The target is a carboxypeptidase-like regulatory domain-containing protein from Cytophagales.

Target sequence: MKHGFLLIFSLLTLTTYCQTGNIRGHITNSDKESDLKYVTIYLAHGDTLVKNKGAIPDSSGNFIIDDIPLGQYSLRVQQLGFRDFVLDSLTISNATILTLNLNYPPPCDKRLAKNEKPKCIGGHTDNIIPISYGLPFKRTLRKAKRGKVFLAGCIITRCDPRFYCKLHKRQLQYEN

Starting minibinder sequence: MEINDNDTVSEIAKKVKIVYLNAKERGGKFTKEEFEVAAKGLQMLSLYPAGSDMTYKEFKKKI

This is the structural model for those sequences.
Amino acid sequence: MKHGFLLIFSLLTLTTYCQTGNIRGHITNSDKESDLKYVTIYLAHGDTLVKNKGAIPDSSGNFIIDDIPLGQYSLRVQQLGFRDFVLDSLTISNATILTLNLNYPPPCDKRLAKNEKPKCIGGHTDNIIPISYGLPFKRTLRKAKRGKVFLAGCIITRCDPRFYCKLHKRQLQYEN
Amino acid sequence: MEINDNDTVSEIAKKVKIVYLNAKERGGKFTKEEFEVAAKGLQMLSLYPAGSDMTYKEFKKKI
């Protein structure tokens, strides 16, 4: 009789081992030329997309990502013609809802004073290189081979990003 | 050119590449039609990369 009770407890603990978390989020549109219906939100490990873990916001800017395995992620927000937004070090650590409130798109590169270095999230200034648009000259190609400039294509966006972070492997997202 | 409901991820990737190349020849500016193809295509491609059998119709139903 005591052994039957212990078996029931063991079965109950086994059913709780497969836990996931959820994200409930809101995107506030921070640019009158942005349109939420073209925004995509997704989870990644660094540069690598997490399959089937993304969303498109509704007309009010609300989004849901469900059934997320526990672990560490980045959340990425993108729209053609606008800067990317990345939230690093997102932890899904319990079986409850993670709530996010984001402004998108991020602001354009801020104007820097003479000799001021751009700062990335975390305050660092190392590993930040300029982005070069258009057809590169031979000198620019040599700089790119040495990791001193990031080569972009000829497509022009609203607020073209000017800096690339080699540490985060994306266009610079400024610390507020 | 437009994204059709029966387009797969692979066909959408080709269409997005084509509109990017065409816009590049004009100094990087999309036409209205090209923007719609690229915007819709990139939404699907950001969630379902190459190798998926998903169609655009199925994509719309999942979101």

Every structure and change in binding described here is a computational prediction, not an experimental observation.

## Round 1: positions 38 and 48

Are the binder mutations A to R at position 38 and Y to K at position 48 expected to enhance or reduce affinity?

Result: They are expected to reduce it. The original residues only graze target L80 and N52, respectively, and the variant cannot be placed reliably, so contacts do not explain the loss. The starting design remains the parent sequence.

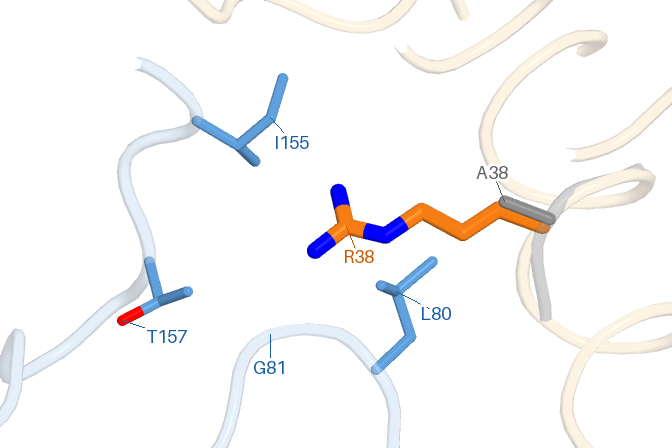
A to R at position 38, overlaid on the parent pose, with the old side chain gray, the new one orange and target L80, G81, I155 and T157 blue. Throughout, dashed lines are the polar contacts of just the one model drawn; the text follows the consensus of the predictions, so the two can differ.

## Round 2: positions 28, 47 and 48

Briefly, what do G to V at position 28, L to Y at 47 and Y to L at 48 do to binding?

Result: They impair predicted binding. Binder L47 rests against target T40 and G54, where a tyrosine ring may fit poorly. With three mutations and no dependable pose, that remains a guess.

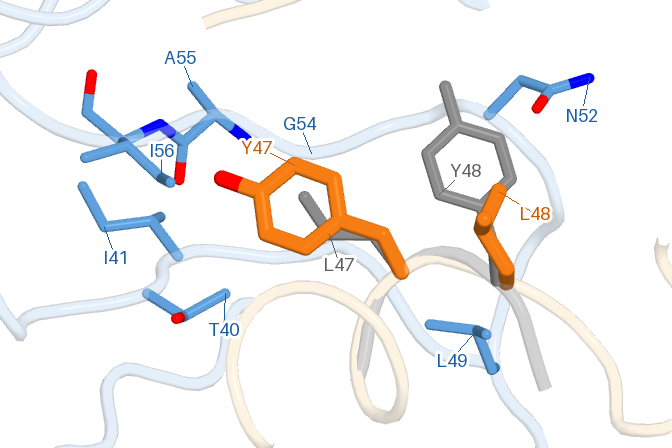
L to Y at position 47 and Y to L at 48, overlaid on the parent pose near target T40, N52 and G54.

## Round 3: positions 35, 52 and 63

What's the verdict on F to Y at position 35, S to D at 52 and I to V at 63?

Result: Favourable, with far stronger predicted binding. Binder Y35 keeps the ring's packing against target Y38 and L80 and adds a hydrogen bond to the L80 backbone, as its new hydroxyl allows. Binder D52 forms a salt bridge with target K51, where serine had no steady partner, while V63 still meets target I56.

Nearby, binder L47 leaves target T40 but gains a backbone hydrogen bond with N52, and binder Y48 engages target K51 and N52. The new polar bonds plausibly drive the gain, though no mutation is tested alone. All three enter the parent sequence.

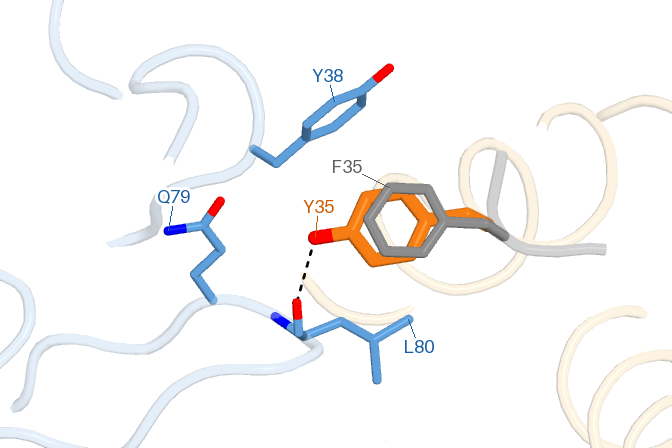
F to Y at position 35, beside target Y38, Q79 and L80.

## Round 4: positions 40, 48 and 52

With K to E at position 40, Y to D at 48 and D to L at 52, does the variant bind more tightly or more loosely than the parent sequence?

Result: Far more loosely, the model predicts, and no reliable pose emerges. Leucine cannot keep the salt bridge to target K51. The other mutations may disturb binder K40's packing against target Y38 and binder Y48's hold on target K51 and N52.

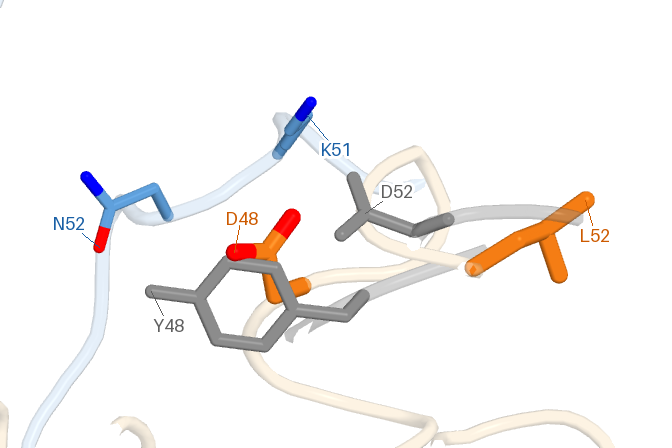
Y to D at position 48 and D to L at 52, overlaid on the parent pose by target K51 and N52.

## Round 5: positions 43 and 52

If we change Q to E at position 43 and D to N at 52, does binding suffer?

Result: Yes, predicted binding suffers greatly, and the binder's placement becomes uncertain. Binder Q43 hydrogen-bonds to the backbone of target K37, Y38 and V39. Glutamate has a similar shape but cannot donate hydrogen bonds, and asparagine lacks the charge that pairs with target K51. Either could account for the loss.

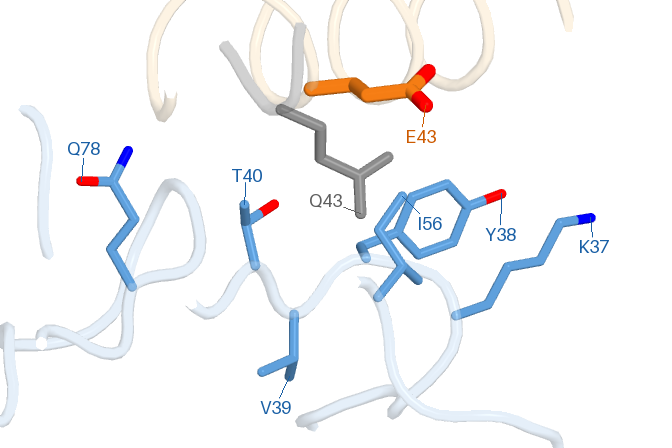
Q to E at position 43, among target K37, Y38, V39 and I56.

## Round 6: positions 38, 42 and 63

What is the expected outcome of A to P at position 38, L to K at 42 and V to I at 63?

Result: Probably diminished binding. Binder P38 and K42 both contact target L80, the lysine also reaches Q78 and Q79, and binder I63 stays against target I56. However, binder F30 leaves target L80, and binder L47 loses its backbone bond to target N52. Proline may also strain the second helix.

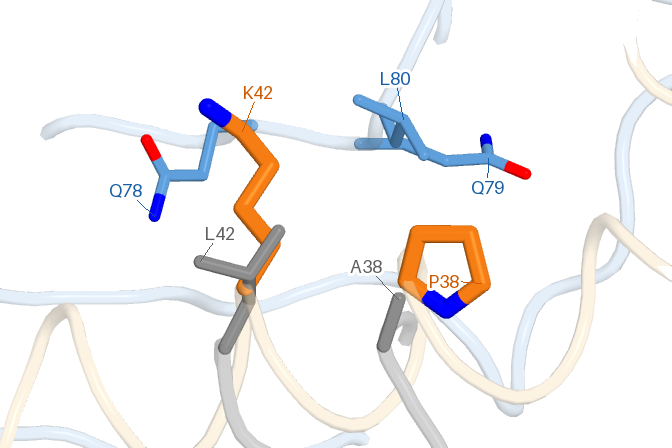
L to K at position 42 and A to P at 38, with target Q78, Q79 and L80.

## Round 7: positions 48 and 52

Should we expect Y to D at position 48 and D to G at 52 to enhance or reduce affinity?

Result: The prediction is a sharp reduction. Binder D48 only brushes target N52, losing tyrosine's packing and hydrogen bond, and G52 gives up the salt bridge to target K51. New contacts elsewhere apparently cannot make up for this loop's weakened grip.

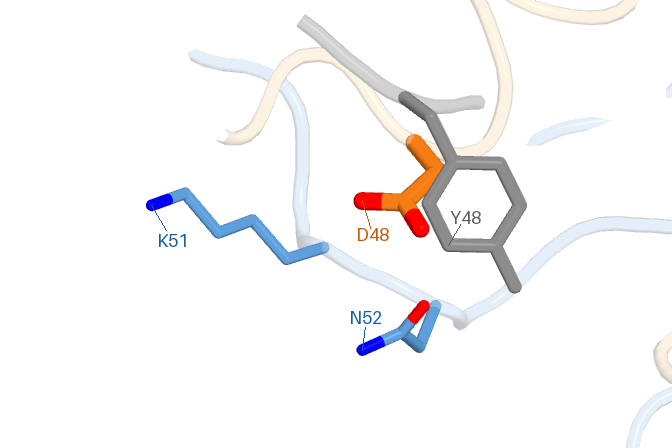
Y to D at position 48, next to target K51 and N52.

## Round 8: positions 38 and 49

In short, how do A to F at position 38 and P to Y at 49 affect binding?

Result: They severely impair it in the model, leaving no trustworthy pose. Binder A38 lies at the edge of target L80, and P49 leans on target K51. Large rings may crowd these sites, and losing proline may loosen the loop.

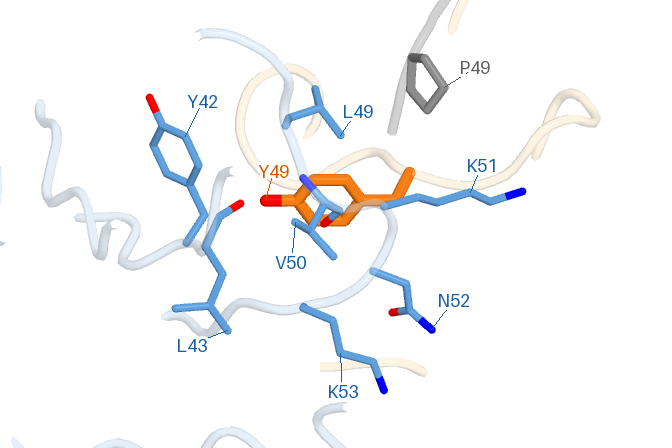
P to Y at position 49, overlaid on the parent pose near target L49, V50, K51 and N52.

## Round 9: positions 39, 42 and 62

How should we judge A to T at position 39, L to R at 42 and K to E at 62?

Result: Unfavourably, with much weaker predicted binding. Binder R42 keeps target L80 and adds a hydrogen bond to Q78, but T39 loses alanine's contact with L80, and binder K40 leaves target Y38. Branched threonine may be too bulky here. Binder position 62 loses only a faint contact with target N52.

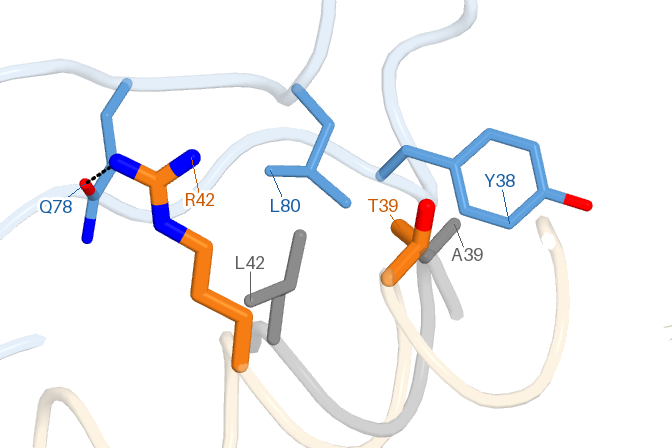
A to T at position 39 and L to R at 42, with target Y38, Q78 and L80.

## Round 10: positions 39 and 46

Can you tell whether A to G at position 39 and S to A at 46 make binding tighter or looser?

Result: Far looser, by prediction. Binder G39 scarcely reaches target Y38 and L80, and A46 loses serine's packing against target T40 and Y42. Binder Y35 and Q43 also lose hydrogen bonds to the target backbone. Perhaps the methyl group of binder A39 helps seat the whole helix.

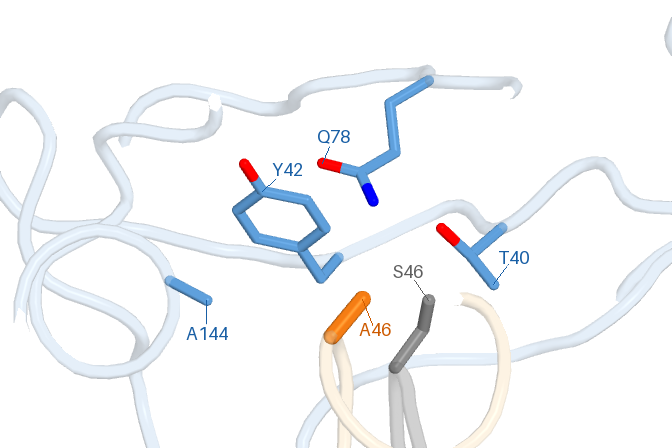
S to A at position 46, with target T40, Y42, Q78 and A144.

## Round 11: positions 38 and 48

Would binding suffer from A to F at position 38 and Y to R at 48?

Result: Yes, computed binding falls steeply, with no clear bound arrangement. Arginine replaces the ring lying against target K51 and N52 with a positive charge that K51 may repel. The bulk of binder F38 could contribute too.

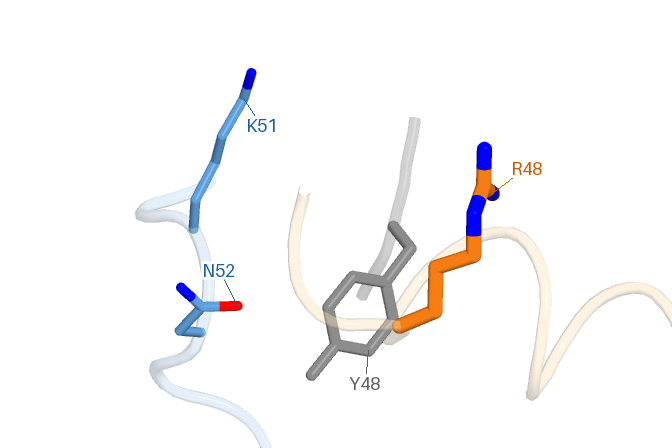
Y to R at position 48, beside target K51 and N52.

## Round 12: positions 35, 38 and 47

What outcome do we expect from Y to F at position 35, A to M at 38 and L to M at 47?

Result: Probably much diminished binding, in a different pose. Binder residue 35 moves from target Y38 and L80 to Y42, L49, K51 and N52. Binder M38 only skims the surface, and M47 has no steady partner. Losing the hydroxyl's bond to target L80 may help unseat the helix.

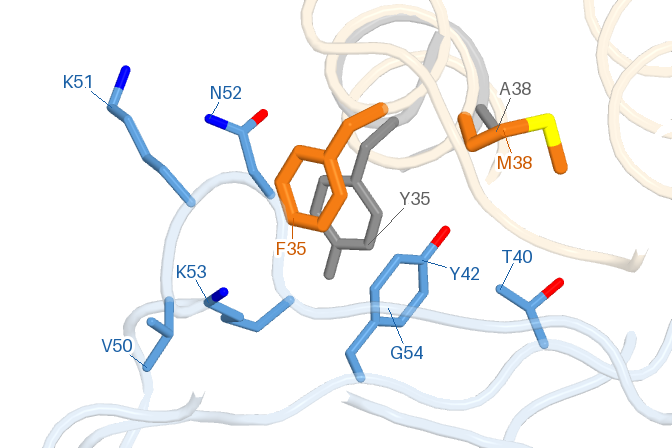
Y to F at position 35 and A to M at 38, with the parent binder overlaid on the new pose near target T40, Y42, K51 and N52.

## Round 13: positions 21 and 47

Are L to E at position 21 and L to I at 47 expected to raise or lower affinity?

Result: They are expected to raise it. Binder I47 keeps the backbone bond to target N52 and the contact with G54, and adds packing against T40 and N52. Its branching may suit this patch better. Binder residue 21 has no steady contact before or after, though an indirect contribution is possible. Both mutations join the parent sequence.

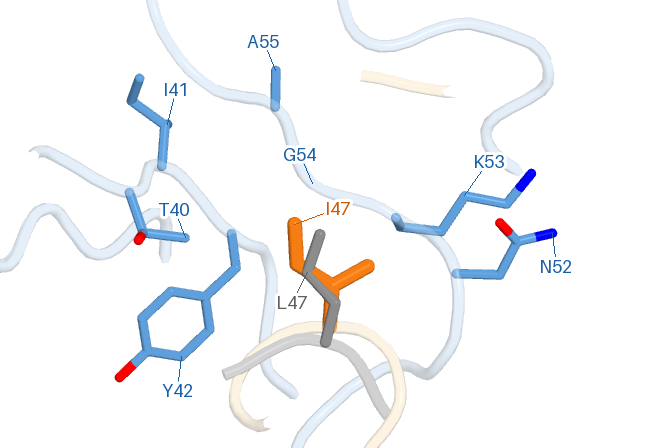
L to I at position 47, among target T40, N52 and G54.

## Round 14: positions 28 and 48

Briefly, what happens to binding with G to E at position 28 and Y to A at 48?

Result: It is predicted to be greatly impaired. Binder E28 loses glycine's backbone hydrogen bond with target I156, perhaps because the loop needs glycine's flexibility. Binder A48 gives up the packing and hydrogen bond with target N52, and the salt bridge from binder D52 to target K51 disappears too.

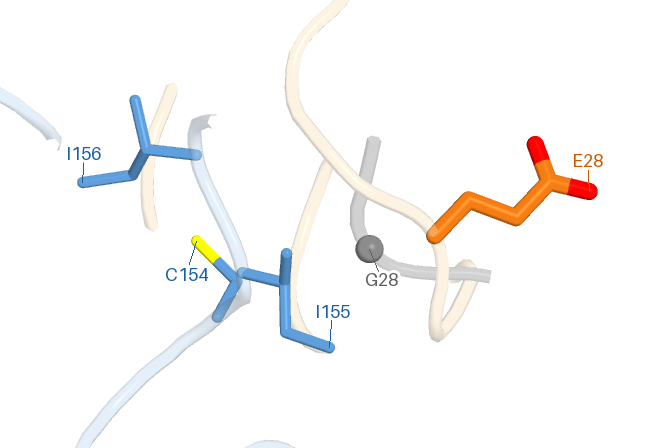
G to E at position 28, near target C154, I155 and I156.

## Round 15: positions 30, 35 and 38

What's the verdict on F to V at position 30, Y to E at 35 and A to G at 38?

Result: Unfavourable, with far weaker modelled binding. Binder V30 no longer reaches target L80 and I155, and E35 loses tyrosine's hold on target Y38 and L80. Binder G38, like alanine, just grazes L80. Removing both rings probably leaves this hydrophobic patch poorly covered.

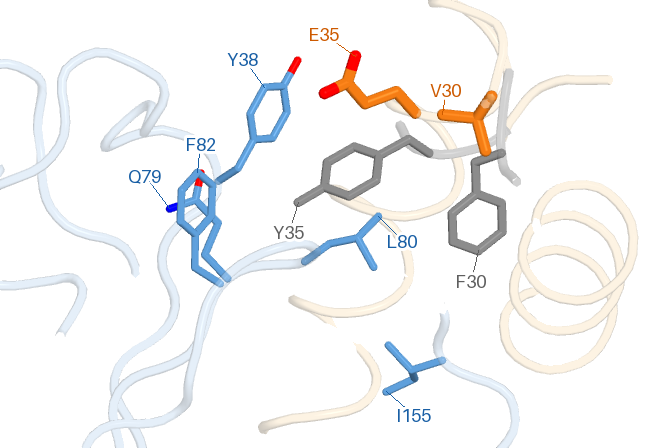
Y to E at position 35 and F to V at 30, with target Y38, L80 and I155.

## Round 16: positions 46 and 50

With S to A at position 46 and A to I at 50, would you say the variant binds more tightly or more loosely than the parent sequence?

Result: More tightly, according to the prediction, and both mutations are kept. Binder A46 meets target Y42 as serine did, and position 50 has no steady contact either way, so contacts leave the gain unexplained. Alanine's acceptance at 46 does suggest that glycine at 39 was the larger problem in round 10.

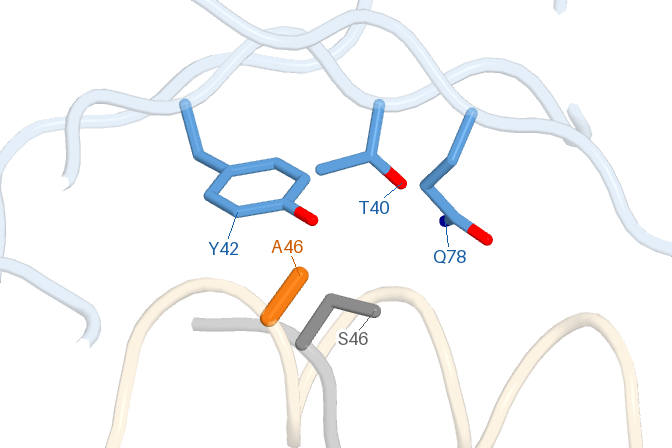
S to A at position 46, beside target T40, Y42 and Q78.

## What this target wants

The best design combines the mutations of rounds 3, 13 and 16. It has a confidently modelled interface and is predicted to bind far better than the start.

Final sequence: MEINDNDTVSEIAKKVKIVYENAKERGGKFTKEEYEVAAKGLQMLAIYPIGDDMTYKEFKKKV

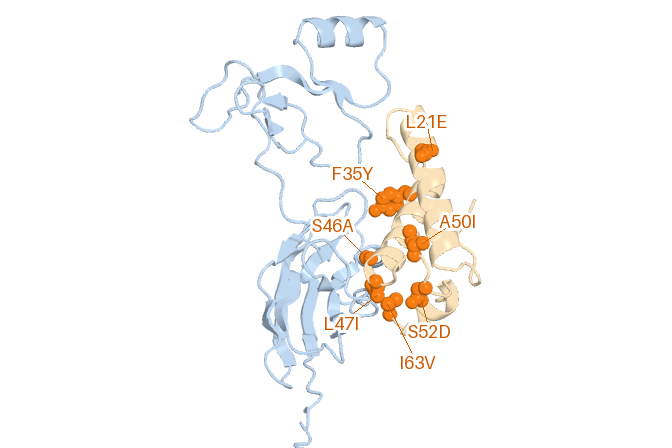
The final complex, with the target pale blue, the binder pale orange and side chains that differ from the start as orange spheres.

The predictions favour a binder whose second helix covers target Y38 and L80. That means tyrosine at 35 for both packing and a hydrogen bond, a small alanine at 39 and leucine at 42, supported by the loop's F30. Glutamine at 43 bonds to the target backbone, while binder F59 and V63 cover target I56.

Further along, they favour alanine at 46 against target Y42 and isoleucine at 47 against target T40, N52 and G54. The following loop holds target K51 and N52 through tyrosine at 48, proline at 49 and a negative charge at 52.

They disfavour variants that replace binder Y48, remove the charge at 52, make Q43 acidic, strip the rings from 30 and 35, or exchange the alanines at 38 and 39 for larger residues or glycine. Because every round combines mutations, each of these single-position preferences remains an inference.